Student: The target is a thioredoxin domain-containing protein from Flavobacterium: MKNLKLVVALFLVSFGAFAQTESKVYAVVTKADWCPTCKEHGTRVITEVLPLYKEPVVSILVYDVTDSETKKASSVALESLGIDKEITKRNVTGEIAFINAKTKKIISRISVAKSNEQIKKAFDQAIIKSKLN

The starting binder is a nanobody: QVQLQESGGGLVQAGGSLRLSCAASGSDISRYTITWYRQAPGKQREWVATMLDFAVLLYASSVEGRFTLSRDNAKNTVYLQMNSLKPEDTAVYYCNLVRRGRRYWGQGTQVTVSS

Which site are we considering?

Tutor: A surface with hydrophobic target residues, including Ile46, Leu50, Pro51 and Ile60, alongside charged ones such as Lys54, Glu55 and Asp124. All structures and mutation effects here are computed predictions, not measurements. Numbering is sequential along each chain, without an antibody scheme.

Student: The starting nanobody is our current lead. What does T50Y do in its CDR2 loop?

Tutor: The starting design has no reliable placement on the target, so none of its residues, Thr50 included, has assignable contacts. The mutation gives a predicted loss, and placement stays uncertain with the larger tyrosine.

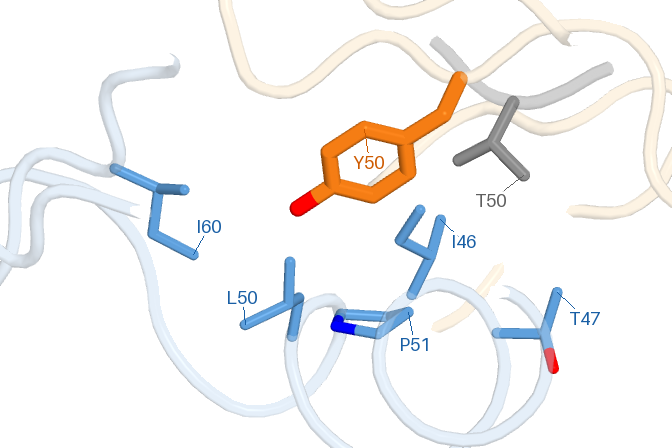
T50Y with target Ile46, Leu50 and Pro51, showing the old side chain in gray, the new in orange and target residues in blue. Here and below, any dashes link polar atoms that lie close in one sampled model; the discussion ignores those that don't recur across predictions.

Student: What about T33I, in CDR1?

Tutor: Swapping polar threonine for hydrophobic isoleucine is predicted to diminish binding. No dependable pose emerges to explain why.

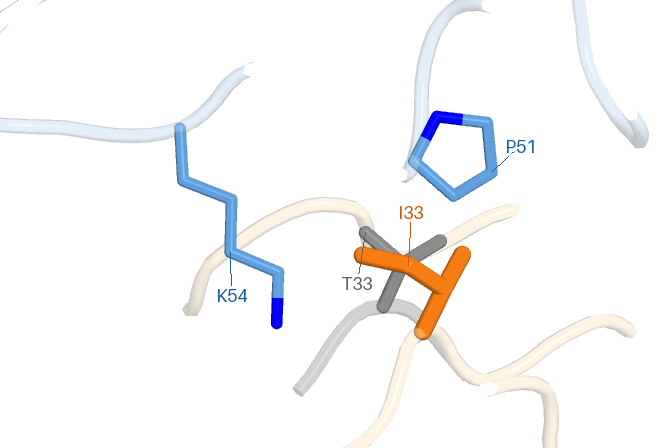
T33I with target Pro51 and Lys54.

Student: And T33Y+L58M?

Tutor: An aromatic ring in CDR1 and a flexible methionine in CDR2 together bring a predicted loss. The pose is unresolved, and their effects cannot be separated.

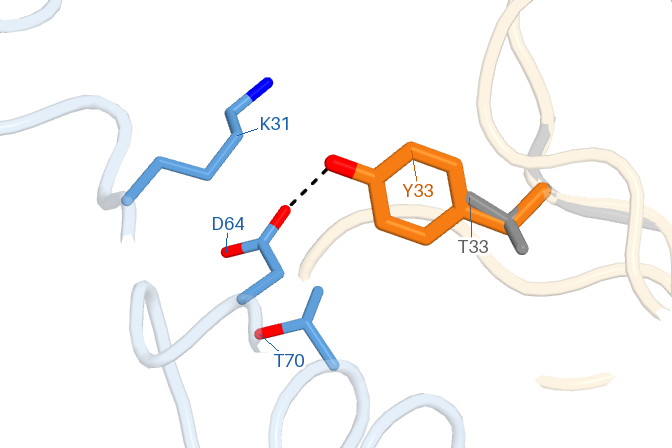
T33Y with target Lys31, Asp64 and Thr70, the old binder laid onto the new pose.

Student: How does L52M+R103M fare?

Tutor: Methionines replace a branched leucine in CDR2 and a charged arginine in CDR3. This is predicted to diminish binding, with no trustworthy contacts to interpret.

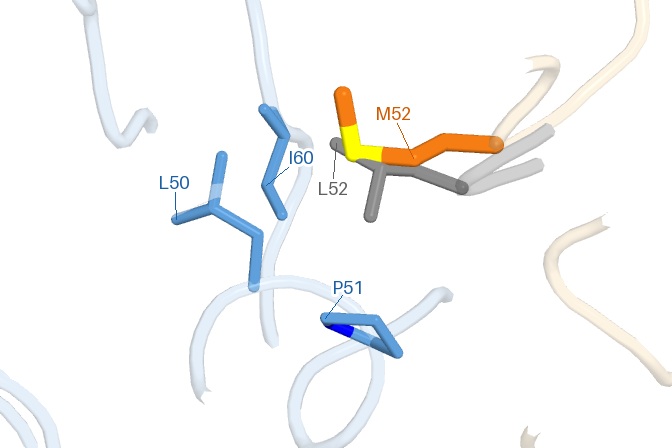
L52M with target Leu50, Pro51 and Ile60.

Student: What happens with T33D+T50W?

Tutor: CDR1 receives a negative charge and CDR2 a bulky ring system. The result is a predicted loss, and the nanobody's position remains unclear.

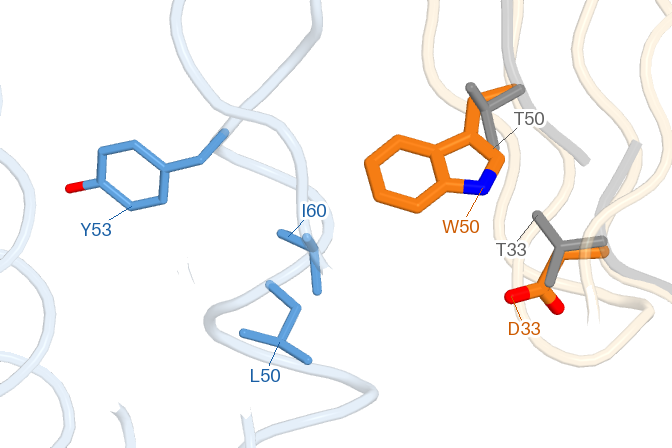
T33D+T50W with target Leu50, Tyr53 and Ile60, the old binder laid onto the new pose.

Student: And T33I+R100Y?

Tutor: Pairing the CDR1 isoleucine with a tyrosine in CDR3 is also predicted to diminish binding. Without a settled pose, the cause stays open.

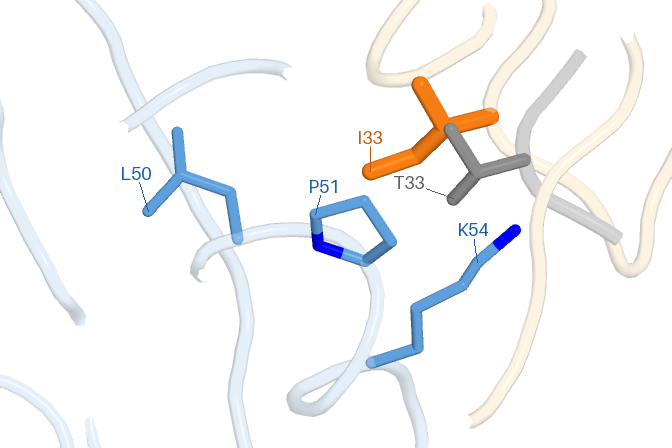
T33I with target Leu50, Pro51 and Lys54.

Student: What does L52S do?

Tutor: Shrinking this CDR2 leucine to a polar serine gives a predicted loss. Hydrophobic bulk may matter here, but neither design has a pose firm enough to show it. The starting sequence remains the current lead.

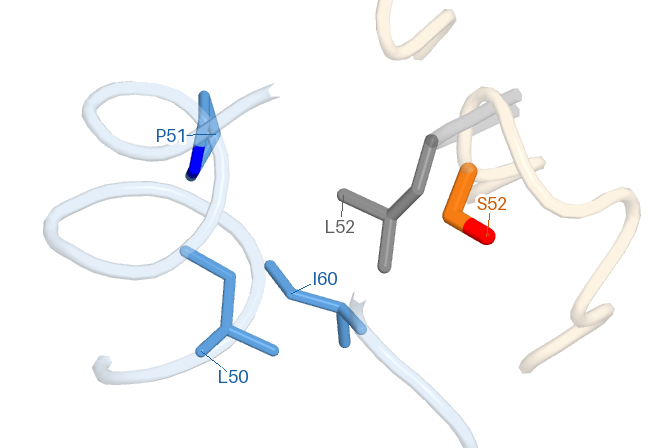
L52S with target Leu50, Pro51 and Ile60.

Student: What about R31E?

Tutor: It reverses the charge of binder Arg31 in CDR1, whose contacts are unknown. The outcome is a large predicted gain, and this variant becomes the current lead. The nanobody now has a defined pose, with its Glu31 just grazing target Lys54. Removing a positive charge near that lysine may relieve repulsion, though so faint a contact hardly explains the whole effect.

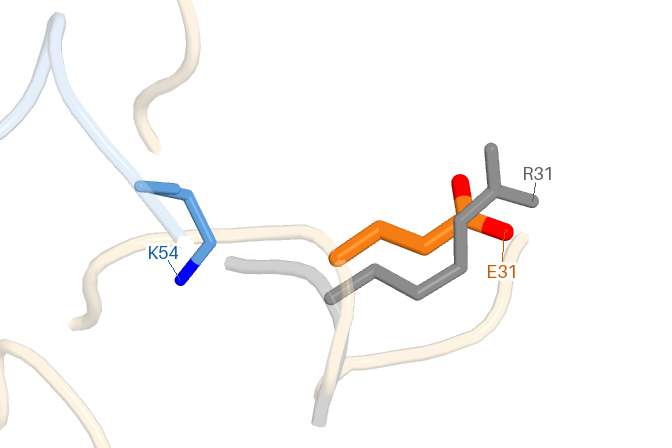
R31E with target Lys54.

Student: With R31E carried forward, what does Y32R+R103F do?

Tutor: Binder Tyr32 in CDR1 makes a backbone hydrogen bond to target Lys54, while binder Arg103 brushes target Thr47. Replacing both gives a large predicted loss, and the pose becomes uncertain again. A positive charge near that lysine could be unfavorable, but either mutation might be responsible.

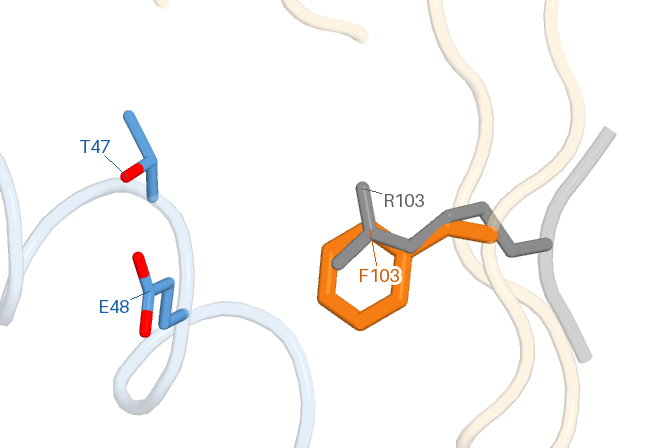
R103F with target Thr47 and Glu48.

Student: And L52N+R99W?

Tutor: Binder Leu52 rests against target Leu50 and Pro51 and makes a backbone hydrogen bond to target Lys54. Binder Arg99, in CDR3, lightly contacts target Pro51 and Leu52. The pair is predicted to diminish binding sharply, leaving no reliable pose. Polar asparagine probably suits that hydrophobic patch poorly, although the bulky tryptophan may contribute.

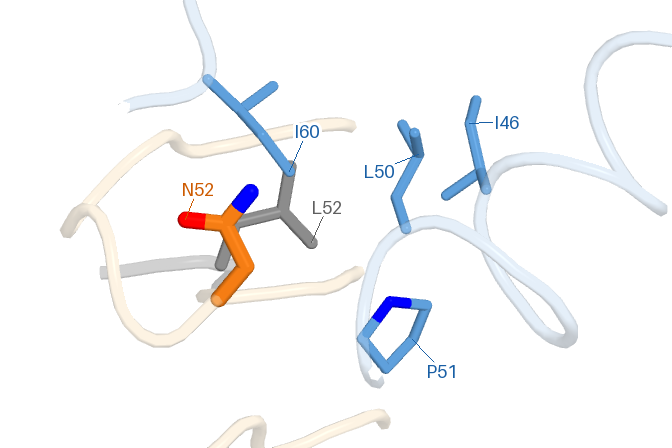
L52N with target Ile46, Leu50, Pro51 and Ile60, the variant laid onto the earlier design's pose.

Student: How about G101R?

Tutor: Binder Gly101 in CDR3 has no consistent partner on the target. Changing it brings a predicted loss. Arginine finds no steady partner either, and the pose shifts. Glycine permits unusual backbone angles, so the loop's shape may depend on it.

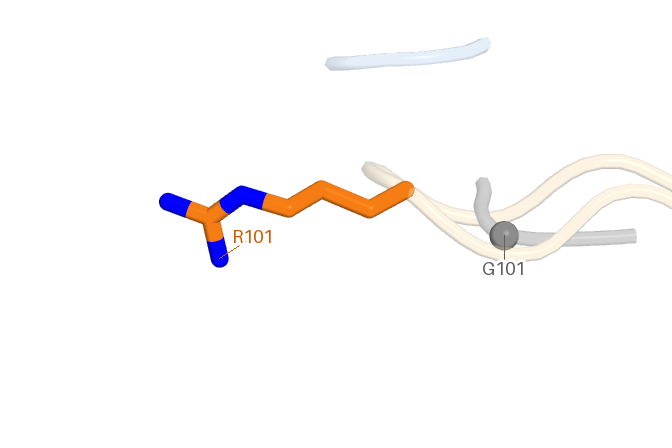
G101R, with no target residue close enough to be drawn.

Student: What does Y32D do?

Tutor: It replaces the binder tyrosine with the backbone hydrogen bond to target Lys54, and is predicted to diminish binding. Binder Asp32 only skims that lysine, although binder Thr33 gains a hydrogen bond to it. Tyrosine may support the loop better than a residue of either charge.

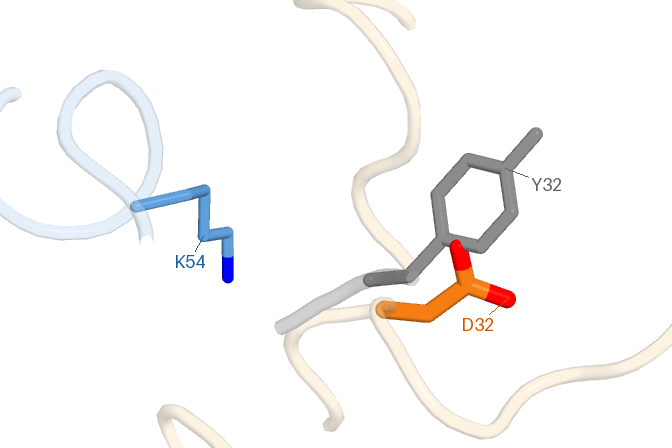
Y32D with target Lys54.

Student: And R99Y?

Tutor: Binder Arg99 has only those glancing contacts with target Pro51 and Leu52. Tyrosine there produces a predicted loss and makes no lasting target contact. Such small contact changes leave the reason unclear. The current lead still carries R31E alone.

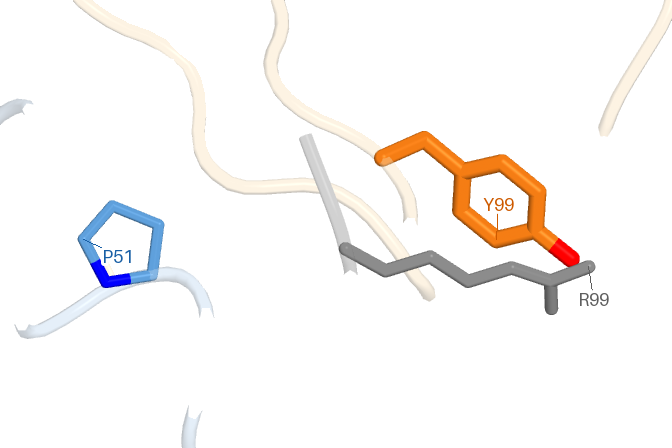
R99Y with target Pro51.

Student: What happens with L52F+V56T?

Tutor: Both lie in CDR2. Binder Leu52 sits against target Leu50 and Pro51, with its backbone bond to Lys54, while binder Val56 scarcely reaches target Ile60 and Val62. The pair is predicted to boost binding greatly and joins R31E in the current lead.

Binder Phe52 now nestles against target Ile46, Leu50, Pro51 and Ile60. Binder Thr56 lies against target Ile60 and hydrogen bonds to its backbone, and binder Asp53 gains contact with target Glu55. The bond from position 52 to target Lys54 disappears, as does binder Thr50's packing against target Ile46. The ring plausibly covers more hydrophobic surface, while threonine adds a hydroxyl to a valine-like shape, but neither mutation can be credited alone.

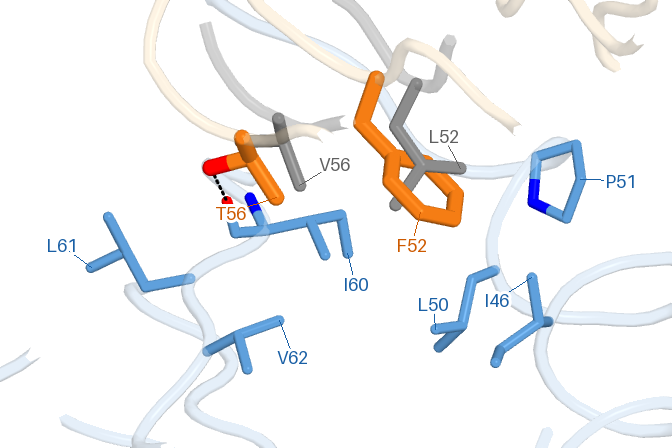
L52F+V56T with target Ile46, Leu50, Pro51, Ile60 and Val62.

Student: On that background, what does T33V do?

Tutor: Binder Thr33 leans on target Pro51. Valine gives a predicted loss despite keeping that contact. Over in CDR3, binder Arg100 loses both its packing against target Tyr53 and its salt bridge with target Asp124. The threonine hydroxyl may therefore help position the neighboring loop.

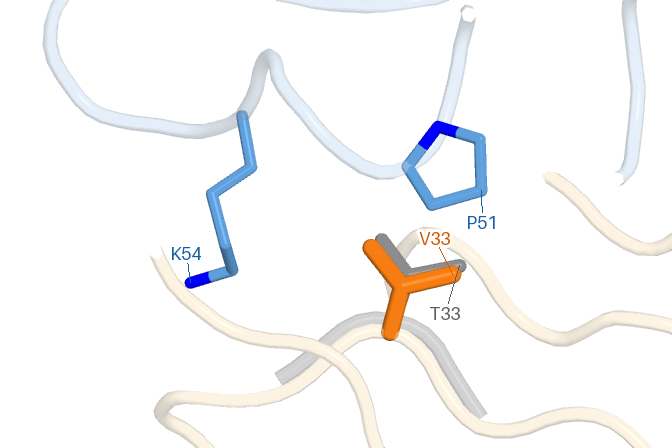
T33V with target Pro51 and Lys54.

Student: And T33V+D53S?

Tutor: Binder Thr33 contacts target Pro51, while binder Asp53 in CDR2 forms a salt bridge with target Lys54 but presses against the similarly charged target Glu55. Predicted binding is essentially unchanged, so the current lead stays.

Binder Val33 keeps the proline contact, binder Arg100 again loses both partners, and binder Ser53 merely brushes target Glu55. Compared with T33V alone, D53S seems to offset the loss, perhaps because relieving repulsion outweighs giving up the lysine salt bridge.

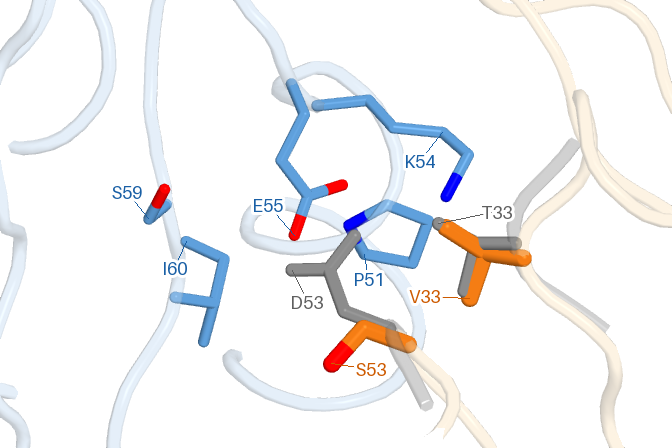
T33V+D53S with target Pro51, Lys54 and Glu55.

Student: Which design is best overall?

Tutor: R31E+L52F+V56T, a large predicted gain over the start, with an interface modelled at moderate confidence: QVQLQESGGGLVQAGGSLRLSCAASGSDISEYTITWYRQAPGKQREWVATMFDFATLLYASSVEGRFTLSRDNAKNTVYLQMNSLKPEDTAVYYCNLVRRGRRYWGQGTQVTVSS

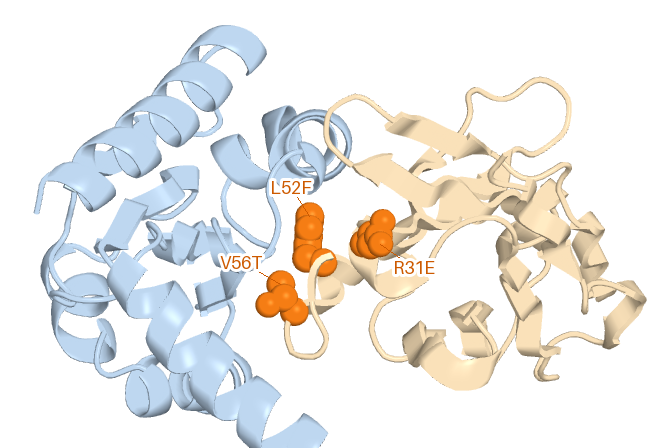
The whole final complex, with the target pale blue, the binder pale orange and the R31E+L52F+V56T side chains as orange spheres.

Student: So what does this target want from a binder?

Tutor: The predictions favor hydrophobic coverage of target Ile46, Leu50, Pro51 and Ile60, with an aromatic residue at binder position 52 paired with a small hydrogen-bonding residue at 56. Binder Leu58 and Val98 extend the nonpolar contact, while framework aromatics Tyr37 and Trp47 meet the helix around target Thr47.

Around that core, they favor glutamate over arginine at binder position 31, near target Lys54. They also favor keeping binder Tyr32, Thr33, Arg99 and Gly101. Long, charged side chains supply polar links: binder Arg100 reaches target Asp124, and binder Arg103 hydrogen bonds to the backbone of target Thr47.

They argue against small polar residues at binder position 52, hydrophobic replacements at 33 and, more tentatively, positive charge in CDR1 near target Lys54. Like charges remain between binder Asp53 and target Glu55, and between binder Glu64 and target Asp33 and Asp64, but whether relieving them alone would boost predicted binding is unknown.